The site on archaeal small ribosomal subunit protein eS24 poses a problem of mixed chemistry. Leucines and isoleucines lie among charged side chains and backbone groups, so a binder has to cover the oily patches without stranding their polar neighbours. The binder here is a nanobody, and both chains are numbered sequentially, without an antibody scheme. All structures and binding effects below are model predictions, not experimental findings.

Target: MVEVKIVNDYKNILIGRREINFEILHEKSSTPKREEVKEKIAAKFGVKPEQVYILSMKTKTNSWITVGVAHIYDSEERAKLILPKHIIARNAPKISREEKSES

Starting nanobody: EVQLAESGGGLVEPGGSLRLSCAASGRTFSDYSMGWGRQAPGKQRELVATIFITGHIMYVDSVKGRFTISRDNAKNTVYLQMNSLKPEDTAVYYCNAVSIYFSGPGGSSWGQGTQVTVSS

The predicted pose of the binder on its target:
């Protein structure tokens, strides 16, 4: 089982985001997928996974520890106004049906 | 990293105007969202205005319509035009470079501050 530890958080009310440092200890298991991490953070803060944006997630060299940065925004619309497009794209839901109908 | 130097503060009557400037130096000025915060005596520092790297601008409600933030990337400078000043605006104003990751005390650069005093 993988547990997400919140190392630090800060709520910026002006821009409507919560700024989070997190750690994952995943001894003897693979690094969790971005979507799984978003769901676990969302559960800890009582928000929807769509409000959670992973900005970075890196596994420490020679360790079972992954460290990361995440934001929780008041809404998806707010995140799109503030975050650069490449971060928005990395946090978009993986679309398994997109390969044919929407390309 | 970025280094910030504020100027333009002073003493002004209620209803008056001031324009604050913040000169930034460093490699990556265009990679920062830039903003202004202020700290009144006995209060915590608050963000006042931010211009994000996306171009979007946000203000705290108490200054909307009175303050205007702008940036000039060619000059590495951020401005805060403050109109219709009120005694409640009295504070030390700090320029702030907000990284895309963090805006709190541990994650951004702040300048030395410039005093703005609004009194009759």
């Amino acid at each position: 089982m993988v547990e997400v530890k919140i190392v630090n958080d800060y709520k910026n009310i002006l821009i409507g985001r919560r700024e989070i440092n997190f750690e994952i200890l995943h001894e003897k298991s693979s690094t969790p997928k971005r979507e799984e991490v978003k769901e676990k953070i969302a559960a800890k803060f009582g928000v929807k996974p769509e409000q959670v944006y992973i900005l970075s997630m890196k596994t420490k060299t020679n360790s079972w520890i992954t460290v990361g940065v995440a934001h929780i925004y008041d809404s998806e619309e707010r995140a799109k106004l503030i975050l650069p497009k490449h971060i928005i794209a990395r946090n978009a839901p993986k679309i398994s049906r997109e390969e044919k109908s929407e390309s | 990293e970025v280094q910030l130097a504020e100027s333009g503060g002073g003493l002004v009557e209620p209803g008056g105007s001031l324009r604050l400037s913040c000169a930034a130096s460093g490699r990556t000025f265009s990679d920062y969202s830039m903003g202004w915060g202020r700290q009144a005596p006995g209060k915590q520092r608050e963000l006042v205005a931010t211009i994000f790297i996306t171009g979007h601008i946000m203000y705290v409600d108490s200054v909307k319509g009175r303050f205007t933030i702008s940036r000039d990337n060619a000059k590495n400078t951020v401005y805060l035009q403050m109109n219709s000043l009120k005694p409640e605006d009295t504070a030390v104003y700090y320029c702030n470079a907000v990284s895309i990751y963090f805006s709190g005390p541990g994650g951004s650069s702040w300048g030395q501050g410039t005093q703005v005093t609004v009194s009759s």

Round 1 makes three replacements in the binder's CDR2, T54S/H56Y/M58F. T54 hydrogen-bonds to the backbone of target L81 and rests on I82, H56 leans on L81, and M58 lies against I15 and R78. Set against the current lead, the starting design, this variant is predicted to bind more weakly. It has no reliable pose, so whether the lost methyl or the larger rings matter is unclear.

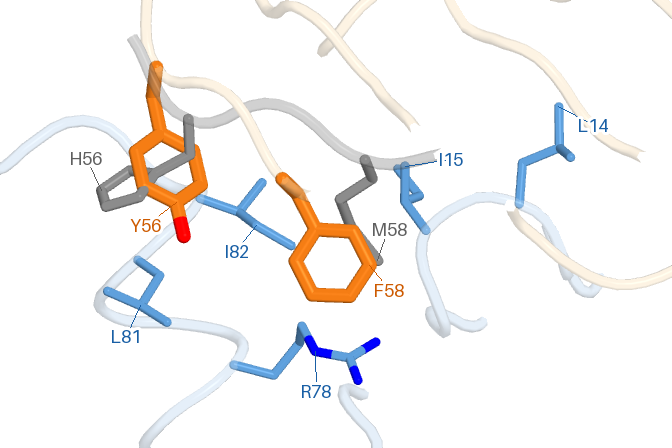
M58F and H56Y near target I15, R78, L81 and I82, with old side chains gray, new ones orange and target residues blue. Dashes in these pictures mark polar contacts in a single prediction; a bond that most other predictions lack is treated as absent in the text.

Round 2 pairs T54S/S103A, changing the threonine on target L81 and I82 and a CDR3 serine that hydrogen-bonds to target N12 and E19. The computed effect on binding is unfavorable. No dependable pose emerges, and although alanine cannot make serine's side-chain bonds, the two replacements cannot be separated.

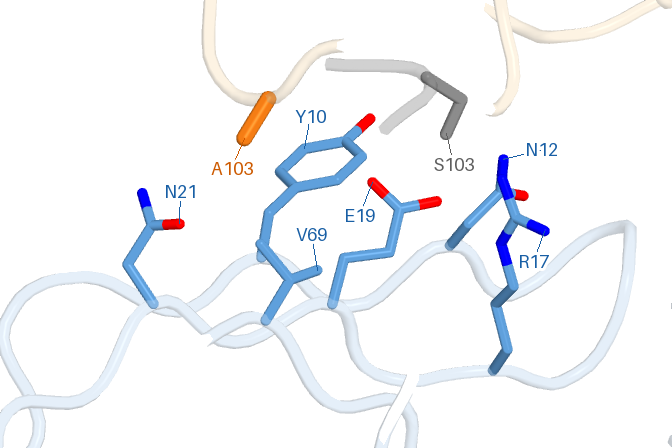
S103A, laid onto the earlier pose, near target N12 and E19.

Round 3 is I100V/F102Y, in CDR3. I100 touches target P84 and bonds through its backbone to H71, while F102 covers E19, N21 and V69. Bearing these replacements, the binder is expected to hold the target less strongly. The chemical changes are modest, and without a settled pose there are no contacts to explain the loss.

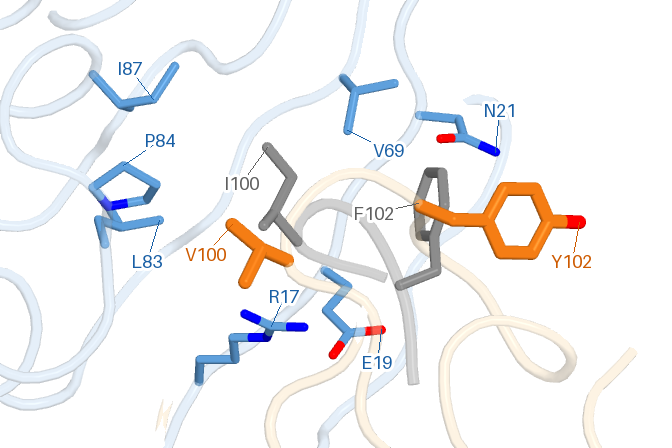
I100V and F102Y with target E19, N21, V69 and P84.

Round 4 tries I53V/T54S/M58F, where the old residues meet target P84, the L81–I82 pair, and I15 with R78, respectively. Edited this way, the binder is predicted to bind less strongly. Its placement is uncertain. T54S is common to three weaker variants, which suggests that threonine's methyl is useful, though it is never tested alone.

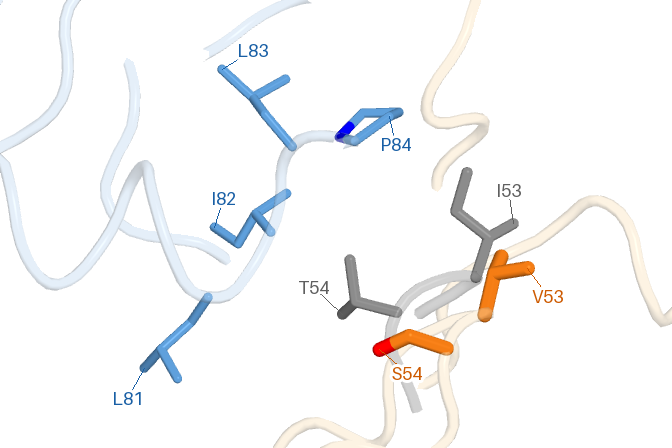
T54S and I53V beside target L81, I82 and P84.

Round 5 brings T54N/I100P, at two residues that hydrogen-bond to the target, at L81 and H71 respectively. The pair hurts predicted binding. No credible pose is found. Asparagine changes the reach of the polar group and proline has no backbone NH, so either could disturb those bonds.

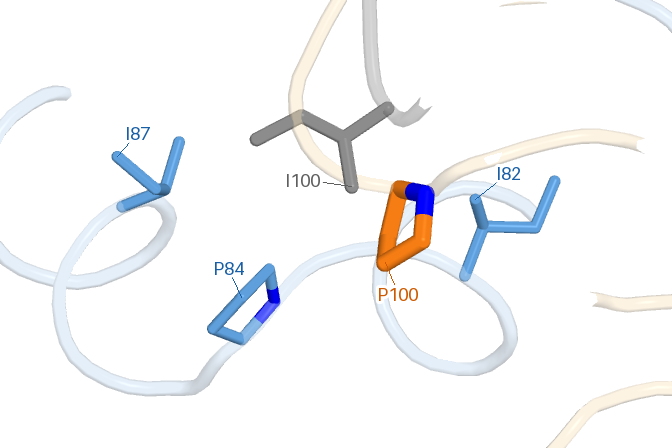
I100P near target I82, P84 and I87.

Round 6 combines S33D/M58L/I100P. S33, in CDR1, has no steady partner, M58 contacts target I15 and R78, and I100 meets H71 and P84. The variant and the current lead are predicted to bind about equally, so the lead stays. In a shifted pose, L58 keeps methionine's contacts, D33 grazes target R17 and P100 grazes L55. Binder Y101 loses target L55 and its bond to H71, and F102 loses V69. Proline is evidently tolerable in this company, perhaps because the acid near R17 offsets the losses.

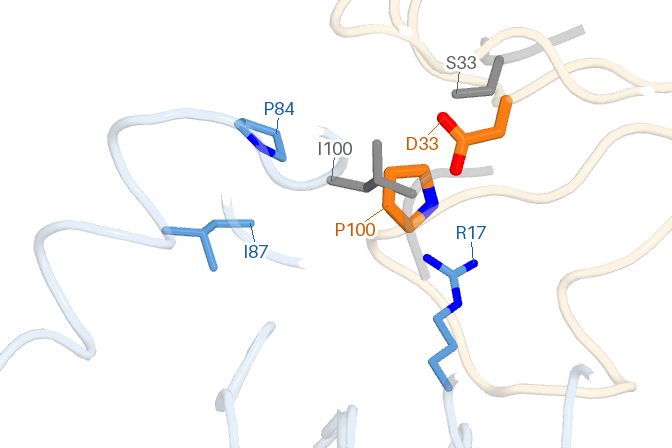
I100P and S33D with target R17, P84 and I87.

Round 7 tests M58L/F102R, replacing the methionine on target I15 and R78 and the ring over E19, N21 and V69. The modelled effect is unfavorable. There is no trustworthy pose. Since leucine kept its contacts in round 6, suspicion falls on arginine, which might pair with target E19 but would also be near R17.

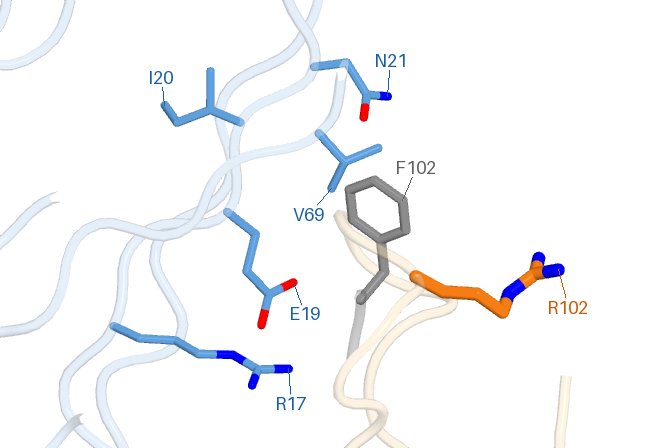
F102R among target R17, E19, N21 and V69.

Round 8 is H56V/I100N/F102K, at residues touching target L81, H71 and P84, and the E19–N21–V69 surface, respectively. With these replacements, the binder is expected to bind less strongly. It finds no consistent position. Two hydrophobic CDR3 side chains turn polar while position 56 shrinks, so lost packing is plausible but unproven.

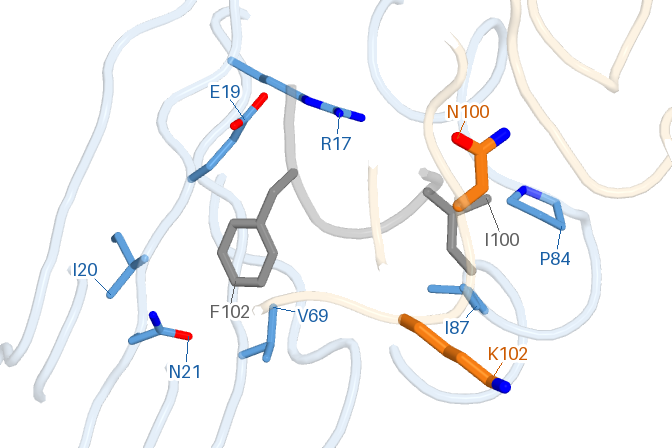
I100N and F102K, laid onto the earlier pose, near target E19, V69 and P84.

Round 9 joins S33D/H56Y, changing the unpartnered serine and the histidine on target L81. So edited, the binder is predicted to bind more strongly, and it becomes the current lead. The pose shifts: Y56 spans target L81 and I82, T54 gains L83, and D33 brushes R17. Meanwhile Y101 gives up target L55 and H71, and F102 leaves N21. The larger ring probably covers the aliphatic patch better, but both replacements have appeared in variants that did not improve, and neither earns sole credit.

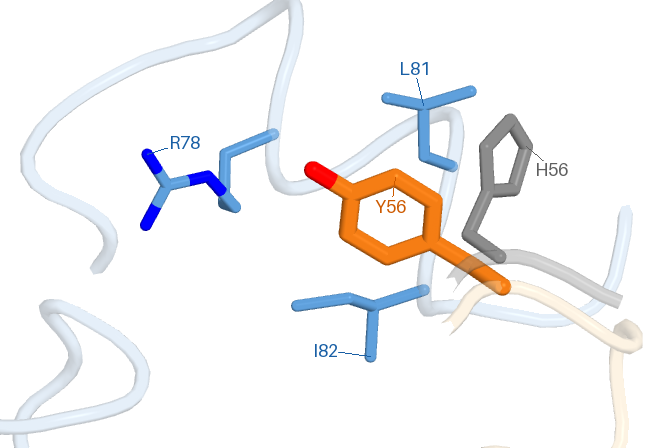
H56Y beside target R78, L81 and I82.

Round 10 applies F52Y/Y56L/S103H to this lead. F52 sits on target I15 and I82, Y56 on L81 and I82, and S103 now simply rests against E19. The set hurts predicted binding badly. No firm pose results. A hydroxyl between isoleucines, a lost ring or crowding at 103 could each contribute.

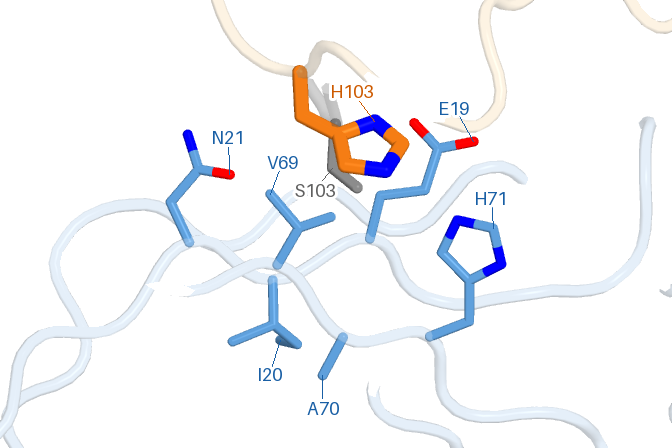
S103H near target E19, N21, V69 and H71.

Round 11 makes I53V/F102N/S103A. I53 touches target P84, F102 no longer has a steady contact, and S103 lies on E19. Against the current lead, the variant is predicted to bind far more tightly, and it takes over. V53 keeps P84, N102 skims V69, and the A103 backbone hydrogen-bonds to target H71. Binder Y101 gains bonds to target S56 and H86, and T54 adds packing on L81. Shedding an idle ring may let CDR3 settle differently. I53V and S103A each appeared earlier in weaker variants, so the gain belongs to this combination on this background.

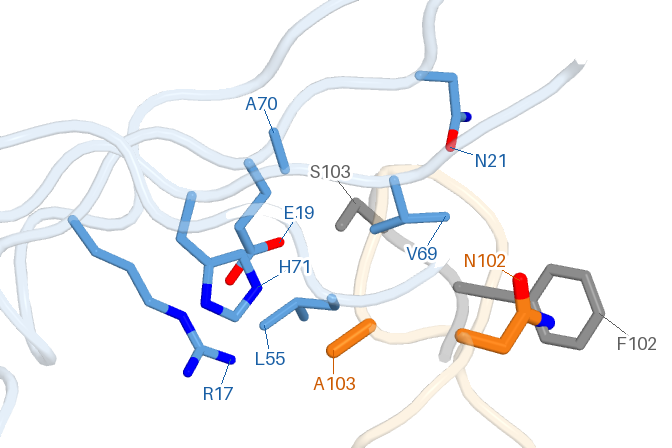
S103A and F102N with target E19, V69 and H71.

Round 12 tries F52L/Y56R/I100V. F52 covers target I15 and I82, Y56 covers L81 and I82, and I100 now contacts P84 and I87. The computed effect is strongly unfavorable. The pose moves, L52 keeps only I82, V100 keeps only P84, and R56 comes close to target R78. T54 loses its hold on L81 and I82. Binder D33 gains a salt bridge to R17 and T50 reaches L14 and I15, but these apparently cannot repay the charge repulsion and thinner packing.

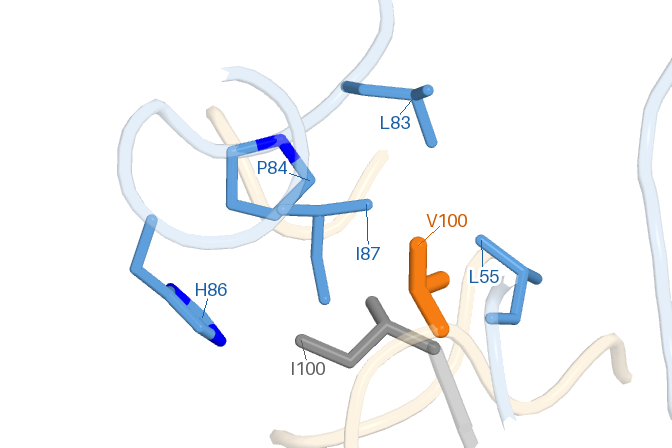
I100V near target P84, H86 and I87.

Round 13 is Y56S/Y59T/Y101F. Y56 lies on target L81 and I82, and Y59 only grazes L14. Y101 rests on I87, hydrogen-bonds to H86 and bonds through its backbone to target S56. Carrying these replacements, the binder is expected to bind far less strongly. No pose is convincing. Serine covers little hydrophobic surface and phenylalanine lacks a hydroxyl to offer H86, so both may cost.

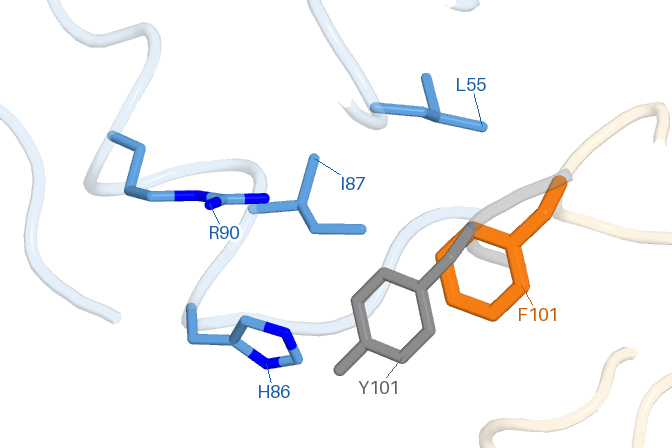
Y101F beside target L55, H86, I87 and R90.

Round 14 introduces T54R/Y56R/I100M. T54 and Y56 together cover target L81 to L83, and I100 contacts P84 and I87. After this change, the binder is predicted to bind much less strongly. Its position is unresolved, but two arginines seem ill suited to an aliphatic patch flanked by target R78, K80 and K85.

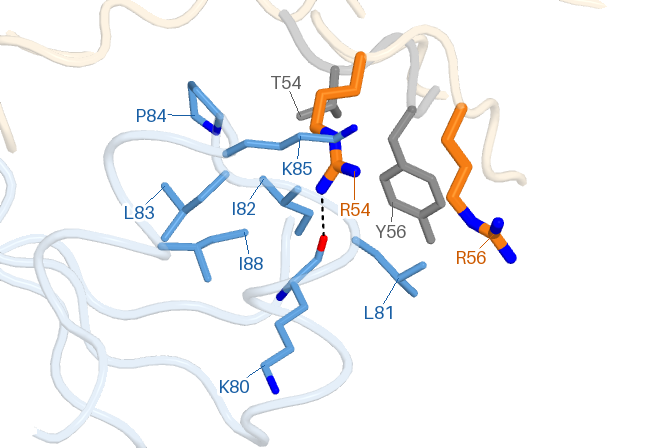
T54R and Y56R near target K80, L81, I82 and K85.

Round 15 takes up Y56F/I100D/Y101G, changing the ring on target L81 and I82, the isoleucine on P84 and I87, and the tyrosine that engages S56, H86 and I87. The trio hurts predicted binding. F56 retains both contacts and adds R78, but D100 only skims its surroundings and G101 keeps just the backbone bond to S56. Binder T54 also loses L83, and V60 loses L14. The stripped CDR3 side chains look the likelier cause.

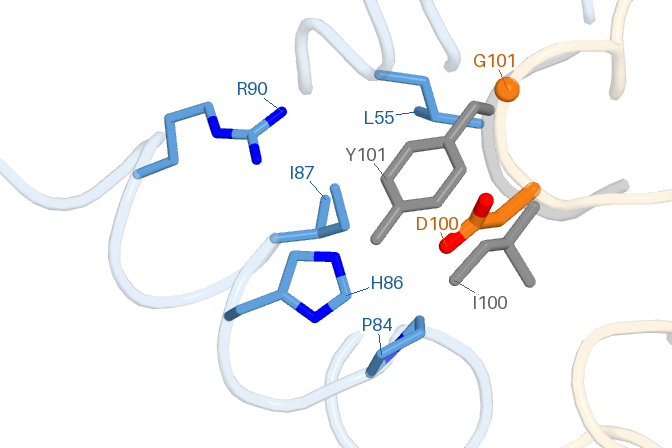
Y101G and I100D with target P84, H86 and I87.

Round 16 is Y56S/Y101T/A103L, replacing the tyrosines on target L81–I82 and H86–I87 and the alanine whose backbone bonds to H71. Relative to the current lead, this variant is predicted to bind far more weakly. It has no reliable pose. Both rings are gone, and leucine may crowd the backbone contact.

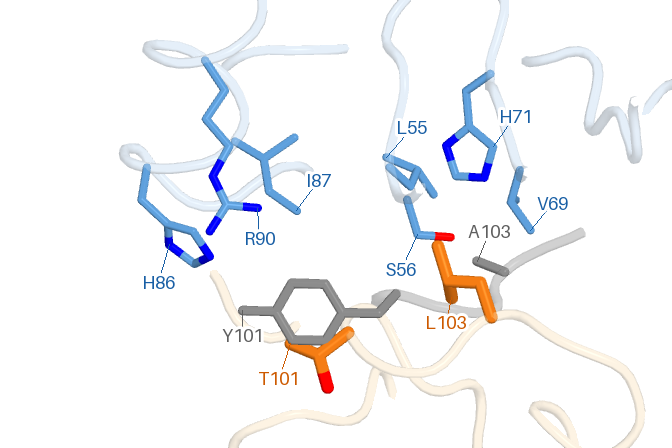
A103L and Y101T, laid onto the earlier pose, near target V69, H71, H86 and I87.

The best design is the round 11 lead, carrying S33D/I53V/H56Y/F102N/S103A. It is predicted to bind far better than the start, with moderate confidence in its interface.

Final nanobody: EVQLAESGGGLVEPGGSLRLSCAASGRTFSDYDMGWGRQAPGKQRELVATIFVTGYIMYVDSVKGRFTISRDNAKNTVYLQMNSLKPEDTAVYYCNAVSIYNAGPGGSSWGQGTQVTVSS

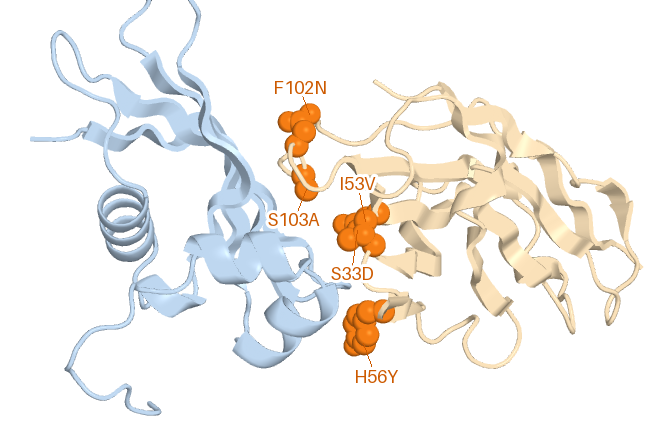
The final complex, with the target pale blue, the binder pale orange and side chains that differ from the start as orange spheres.

The predictions favor hydrophobic cover for target I15 and L81 to P84, supplied by binder F52, V53, M58 and an aromatic ring at 56, with T54 bonding to the L81 backbone. Framework L47 and V60 cover target L14. In CDR3, they favor I100 on target P84 and I87, tyrosine at 101 for H86 and I87, and asparagine and alanine at 102 and 103, with backbone bonds to target S56 and H71. Binder P105, never varied, lies across target N8 to Y10 and E19 to N21. An acid at 33 is compatible with target R17, though its benefit is not isolated. The models disfavor variants with positive charge at 54, 56 or 102, small side chains at 56 or 101, bulk at 103, or any tested substitute for T54. Every round changes several residues, so each of these preferences is an inference from combinations.